Client: The target is a DUF3791 domain-containing protein from Prevotellaceae: MDAKLKDMAEYIVIAIHEFAKRHQLEEEQAYRYLNHYKAIDFLENQYDVAHTQSFDDIIEGLTALCQRHGGALV

The starting nanobody, numbered sequentially along its chain, is: QLQLVESGGGLVQPGGSLRLSCEASGFTVSTYPMGWYRQAPGKQRELVAFILPGTSTLYADSVKGRFTISRDNAKNTVYLQMNSLRPEDTAIYYCAAAVYRGIGVYYYWGKGTPVTVSS

Computed backbone of the complex, before any changes:
Amino acid sequence: MDAKLKDMAEYIVIAIHEFAKRHQLEEEQAYRYLNHYKAIDFLENQYDVAHTQSFDDIIEGLTALCQRHGGALV
Amino acid sequence: QLQLVESGGGLVQPGGSLRLSCEASGFTVSTYPMGWYRQAPGKQRELVAFILPGTSTLYADSVKGRFTISRDNAKNTVYLQMNSLRPEDTAIYYCAAAVYRGIGVYYYWGKGTPVTVSS
Repeated sequence: MDAKLKDMAEYIVIAIHEFAKRHQLEEEQAYRYLNHYKAIDFLENQYDVAHTQSFDDIIEGLTALCQRHGGALV
Repeated sequence: QLQLVESGGGLVQPGGSLRLSCEASGFTVSTYPMGWYRQAPGKQRELVAFILPGTSTLYADSVKGRFTISRDNAKNTVYLQMNSLRPEDTAIYYCAAAVYRGIGVYYYWGKGTPVTVSS
């Protein structure tokens, strides 16, 4: 069994949901925004560190990541 | 009311291909993360491939490069294209929709479709 894969998949699902909630977006809108600014790639590549932090901290970090690349959400 | 019905399983030679289908009713496949899981005899169910809303996908290392998950919104169906099949891919394959309900991720499961890869 690949328990890490299942945990990572669920983590990304939750992160998209919490980002959508924070910014008052539909989940598909949140996904498209995060994907456009490569934040989904960030979560996949940095999962080992990211999942140890609170979702409040992760959402703030994703917001800042997207902003650094030209995103409008604050 | 939410239902997932898998089809396309069967007996296939090593090196062969199969395409599994998962037709959904009671919800729209484009709005939920979807996955294919498998369970071999005597083993626990494992995630094989996962597709997020949109097109981002995740794969188990054991199937990368051989399996492809995809979605056809017009048919409300999720697919698993399985190429270069090996005997260790033998399992019952299940389709699932993942729903986050604030305290955890919940799954709606299909009934499964058996795949046997026999040398």

Consultant: Every structure and binding outcome here is a computed prediction, with no experimental measurement behind it.

Client: With the starting design as the reference, how would the binder edit T55E change the interaction with the target?

Consultant: It likely wouldn't change it, as predicted binding is about the same. T55 in CDR2 only grazes the target's Y31, and glutamate does likewise. So marginal a contact probably leaves room for a longer, charged side chain without rewarding it. The reference stays.

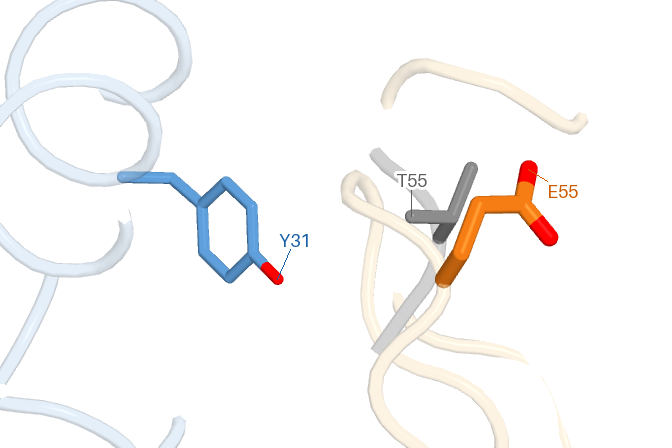
T55E beside target Y31, with the old side chain in gray, the new one in orange and target residues in blue. In every panel, a dashed line is a polar contact in that particular model; the discussion ignores those that don't recur across predictions.

Client: Is Y100L a good idea or a bad idea for binding?

Consultant: A bad idea; predicted binding drops sharply. Y100 in CDR3 lies against the target's I14 and H17, and with leucine the binder has no reliable placement on the target. Leucine is hydrophobic too, so the site seems to need something more, perhaps tyrosine's reach and flat ring. Y100 is kept.

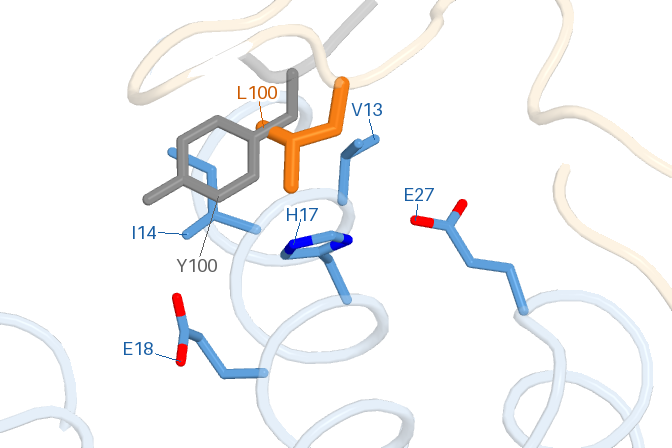
Y100L with target V13, I14, H17, E18 and E27.

Client: Do Y59K and Y107A together weaken or strengthen the binder's grip?

Consultant: They weaken the predicted grip greatly. Y59 in CDR2 only brushes target L5, while Y107 in CDR3 rests against target E10 and hydrogen-bonds to it. The edited design has no convincing bound arrangement. Alanine lacks both ring and hydroxyl, making it the likelier cause, but this pair cannot separate the effects. Neither edit is retained.

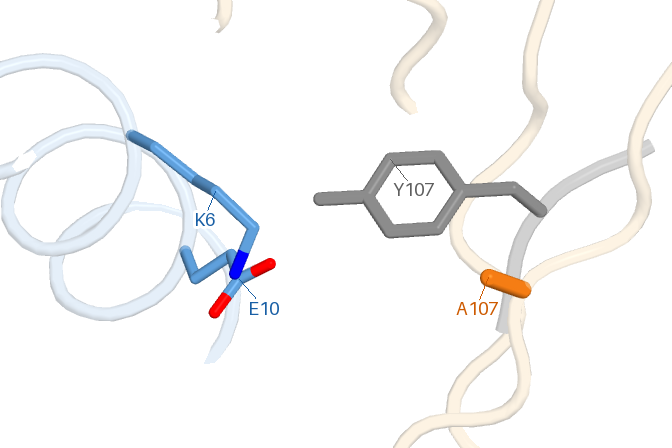
Y107A with target K6 and E10.

Client: Categorise L52Y with L58F: affinity-enhancing, affinity-reducing or affinity-neutral.

Consultant: Strongly affinity-reducing, by prediction. Both leucines are in CDR2, where L52 meets target I12 and Y31, and L58 meets target L5, A9 and E44. With two aromatic replacements, the binder's position becomes uncertain. One or both rings may be too bulky to fit against these helices. The reference is unchanged.

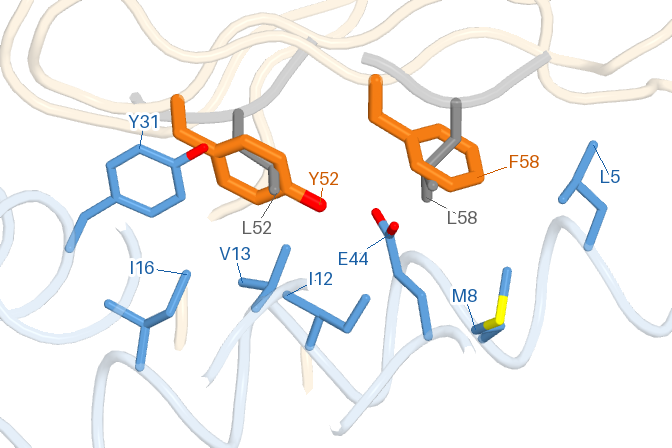
L52Y and L58F among target L5, M8, I12, Y31 and E44.

Client: How would Y107F change the interaction?

Consultant: It would be expected to weaken it severely. Phenylalanine retains the ring but lacks the hydroxyl suited to bonding with target E10, and no dependable complex emerges. Since only an oxygen atom is removed, the hydrogen bond to that carboxylate appears important for anchoring CDR3. Y107 stays.

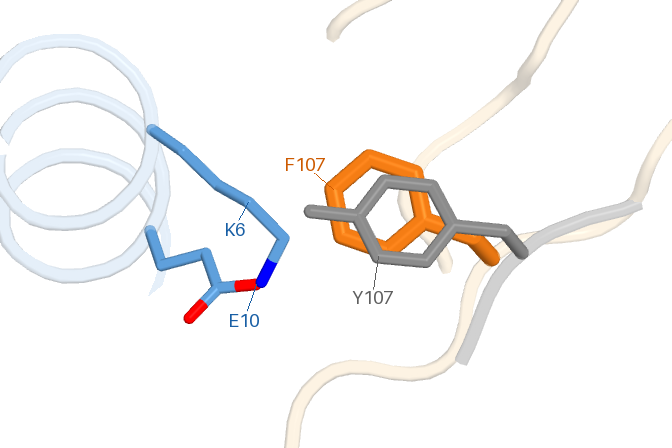
Y107F with target K6 and E10.

Client: P33I plus P53T: good idea or bad?

Consultant: Bad; modelled binding drops. P33 in CDR1 sits against target V13, and P53 in CDR2 lightly touches target Y31. The new contacts cannot be assigned with confidence. Proline restricts the backbone, so these replacements may loosen the loops, though neither can be blamed individually. Both prolines remain.

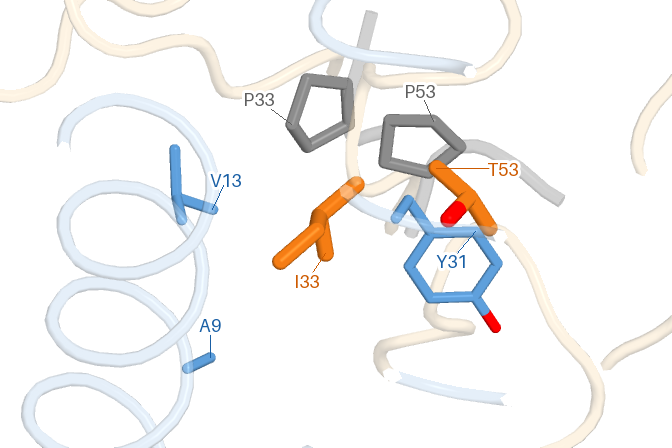
P33I and P53T with target A9, V13 and Y31.

Client: Could you tell me whether I103G weakens or strengthens the grip?

Consultant: It strengthens the predicted grip. Neither isoleucine nor glycine at this CDR3 position keeps a consistent contact with the target, so direct contacts don't explain the gain. Glycine permits backbone angles that other residues disfavor and might help the neighboring residues settle. This design becomes the reference.

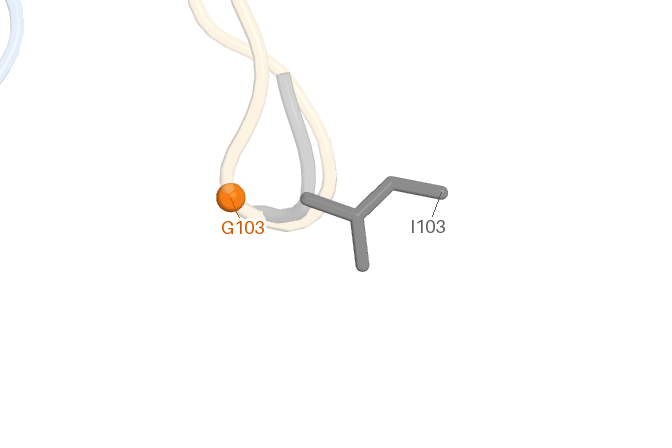
I103G, with no target residue near enough to be drawn.

Client: How would you categorise the effect of L52I with T57N on affinity?

Consultant: Affinity-reducing, as computed. In CDR2, I52 still meets target I12 and Y31, and position 57 has no lasting contact before or after. The losses are elsewhere: the hydrogen bonds from binder S56 to target Y31 and from binder Y100 to target E18, both present in the reference. Isoleucine branches closer to the backbone and could nudge the loop, but asparagine may also contribute. Both edits are set aside.

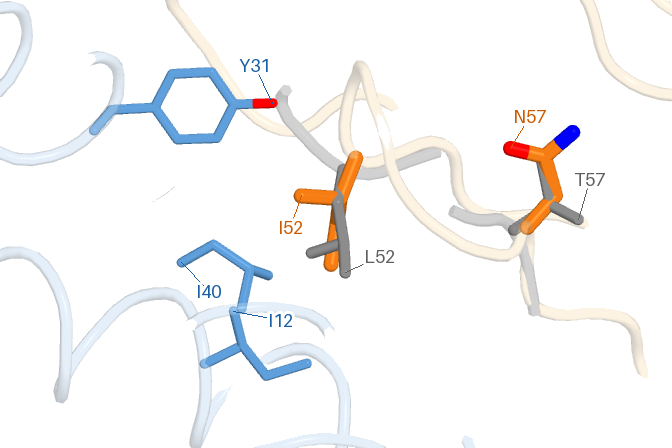
L52I and T57N near target I12, Y31 and I40, with the old binder laid onto the new pose.

Client: What would T55F and V105E do to the interaction?

Consultant: They would weaken it greatly, according to the prediction. Binder T55 only skims target Y31, whereas V105 in CDR3 nestles against target E10, V13 and I14. The edited binder finds no well-defined position. Glutamate would put a negative charge beside another acid and two hydrophobic side chains, a plausible penalty, although T55F may share the blame. The reference stands.

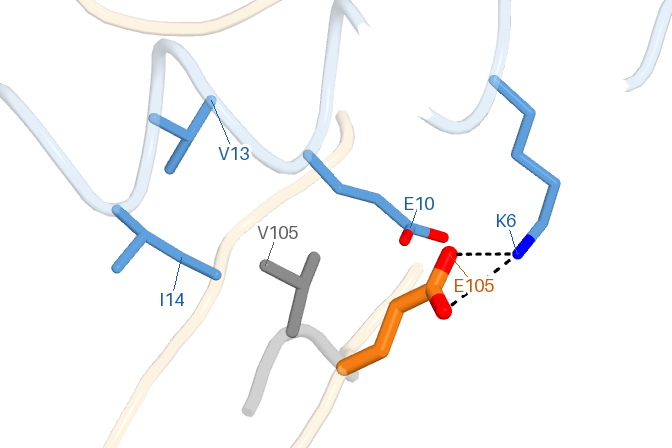
V105E with target K6, E10, V13 and I14.

Client: Is Y100N a good or bad idea?

Consultant: A bad idea; predicted affinity falls. Binder Y100 covers target I14 and H17 and hydrogen-bonds to target E18, while asparagine retains only the H17 contact. It can form hydrogen bonds, but is apparently too short to span this stretch of helix. Tyrosine is retained.

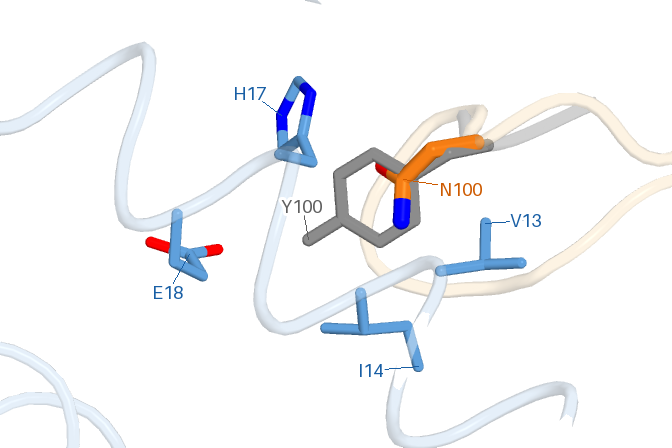
Y100N with target V13, I14, H17 and E18.

Client: Does L52A with V105F loosen or tighten the grip?

Consultant: It loosens the modelled grip by a wide margin. In the reference, binder L52 touches target I12 and Y31, and binder V105 touches target E10, V13 and I14. Afterward there is no trustworthy pose to inspect. Alanine may leave a gap, phenylalanine may crowd the helix, or both. Neither edit goes forward.

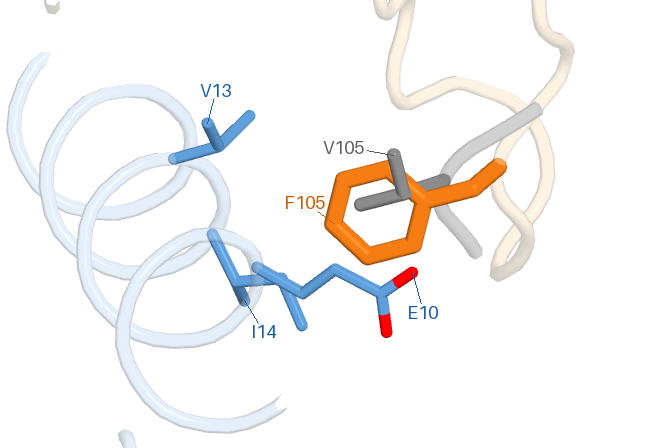
V105F with target E10, V13 and I14.

Client: Categorise T57W with Y107K: enhancing, reducing or neutral.

Consultant: Predicted to be strongly affinity-reducing. Binder T57 has no regular partner on the target, while binder Y107 both leans on and bonds to target E10. The edited design cannot be placed reliably. Lysine could in principle pair with glutamate, but it is flexible and lacks a ring. The result fits a need for tyrosine's particular geometry, with tryptophan's share unknown. The reference holds.

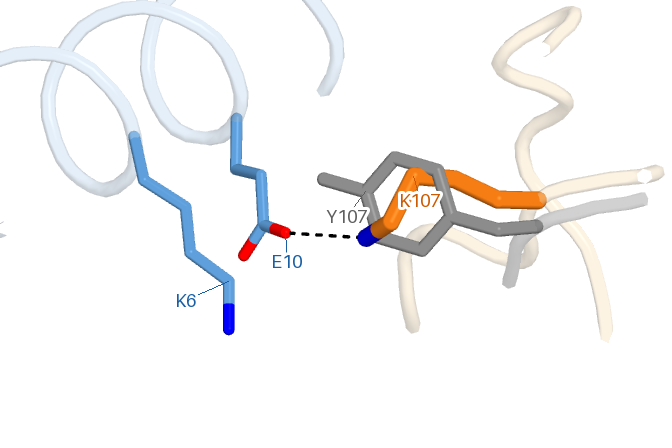
Y107K with target K6 and E10.

Client: How would Y100R change the interaction with the target?

Consultant: It would weaken the predicted interaction greatly. Tyrosine's contacts with target I14, H17 and E18 give way to an uncertain binding mode. Arginine has reach and a charge that might suit E18, yet that seems insufficient. Taken with leucine and asparagine, it suggests that this patch prefers a broad ring with a polar tip. Y100 remains.

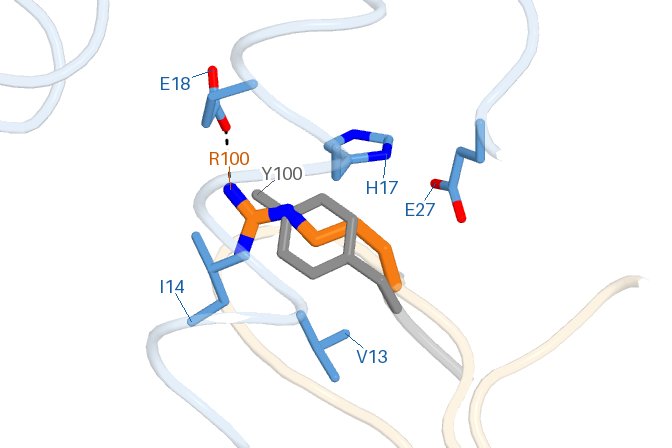
Y100R with target V13, I14, H17, E18 and E27.

Client: V29I plus G104R: good idea or bad idea for binding?

Consultant: Good idea; computed affinity rises. Neither position 29 in CDR1 nor position 104 in CDR3 touches the target consistently, before or after. Elsewhere, the binder's framework residue E46 gains a contact with target D2, but two acids meeting hardly explains an improvement. An indirect effect on loop shape is possible, from either edit. Both join I103G in the new reference.

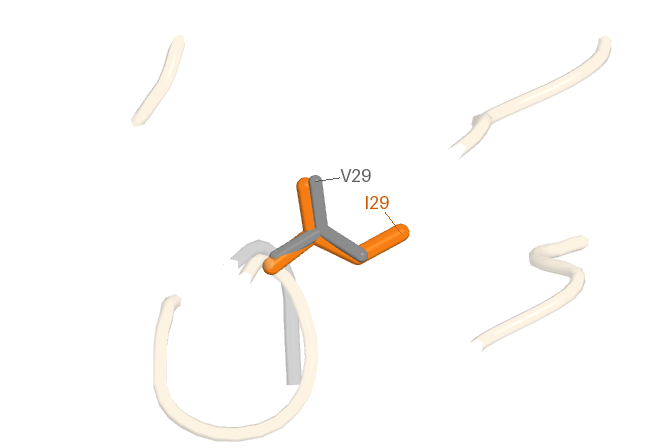
V29I, with no target residue near enough to be drawn.

Client: Do F50I and T55G weaken or strengthen the grip?

Consultant: They strengthen it in the prediction, and the binder shifts on the target. In CDR2, F50 lies against target A9 and V13, whereas I50 meets target L5 and A9. T55, whose backbone hydrogen-bonds to target Y31 in the reference, becomes a glycine that just reaches target E44.

CDR1 gains contacts, as binder T28 touches and hydrogen-bonds to target E28, and binder S30 settles against target Y31. In exchange, binder E46, L47 and L52 lose their contacts with target D2, K6 and I12, respectively. A smaller side chain and a more pliable turn may together allow this new seating, though neither edit can take sole credit. This design becomes the reference.

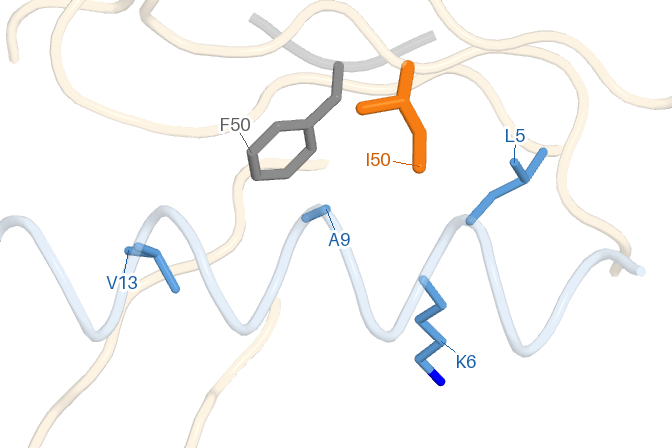
F50I with target L5, K6, A9 and V13.

Client: Is L52F affinity-enhancing, affinity-reducing or affinity-neutral?

Consultant: Affinity-reducing, as modelled. Binder L52 now lies against target M8, A9 and E44. Phenylalanine instead meets target I12, Y31 and I40, and the binder moves again. Binder E46 and L47 regain target D2 and K6, and binder G54 makes a backbone hydrogen bond to target N35. However, binder T28 and S30 lose their hold on target E28 and Y31. The larger ring seems to find its own niche at the expense of CDR1, so leucine stays.

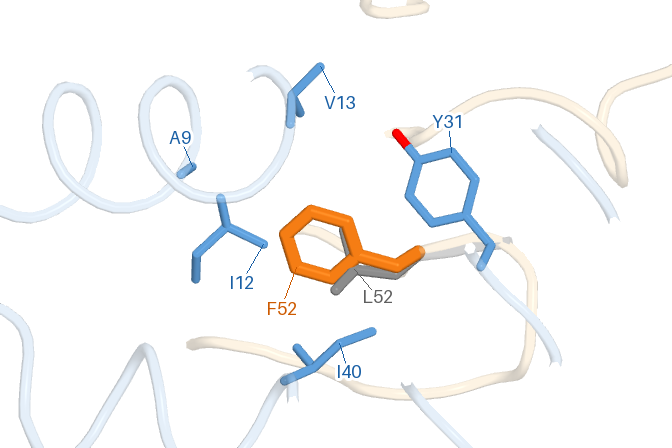
L52F with target A9, I12, V13, Y31 and I40, with the old binder laid onto the new pose.

Client: Which design ranks best overall?

Consultant: The one carrying V29I, F50I, T55G, I103G and G104R. Its predicted binding is far better than the starting design's, and its interface is modelled with moderate confidence. Its sequence is: QLQLVESGGGLVQPGGSLRLSCEASGFTISTYPMGWYRQAPGKQRELVAIILPGGSTLYADSVKGRFTISRDNAKNTVYLQMNSLRPEDTAIYYCAAAVYRGGRVYYYWGKGTPVTVSS

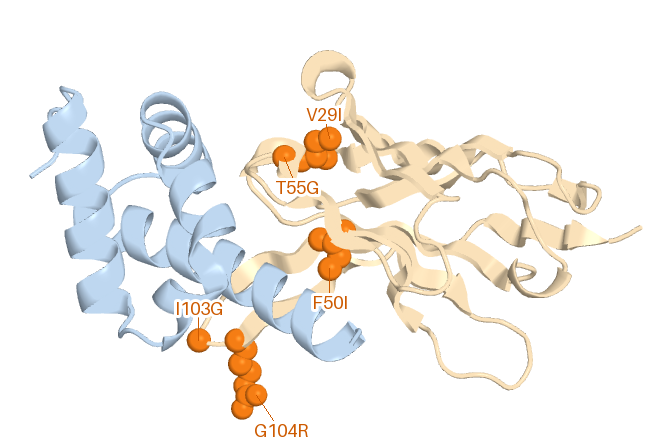
The whole final complex, with the target in pale blue, the binder in pale orange and side chains that differ from the start as orange spheres.

Client: What does this target want from a binder?

Consultant: The predictions favor two tyrosines in CDR3. In the best design, Y100 lies along target V13, I14 and H17, while Y107 meets target K6 and hydrogen-bonds to target E10. Single edits support both choices. Between them, compact, hydrophobic V105 fits against target E10 and I14, although that preference rests on paired edits.

They also favor aliphatic side chains at binder L47, I50, L52 and L58, which together cover target L5, M8 and A9. Binder P33 sits on target A9 and V13, and binder P53 on target I12, I16 and Y31. Hydrogen bonds to acids complete the interface: binder T28 to target E28, binder Y32 to target E27, and binder S56 and the G54 backbone to target E44. Several of these positions are never varied, so their roles rest on the modelled structure alone. Glycine is favored at binder position 103 and, alongside I50, at 55.

On the binder, the predictions argue against replacing either anchoring tyrosine or putting an aromatic ring at 52. Less directly, they argue against an acid or a bulky ring at 105 and against removing both prolines.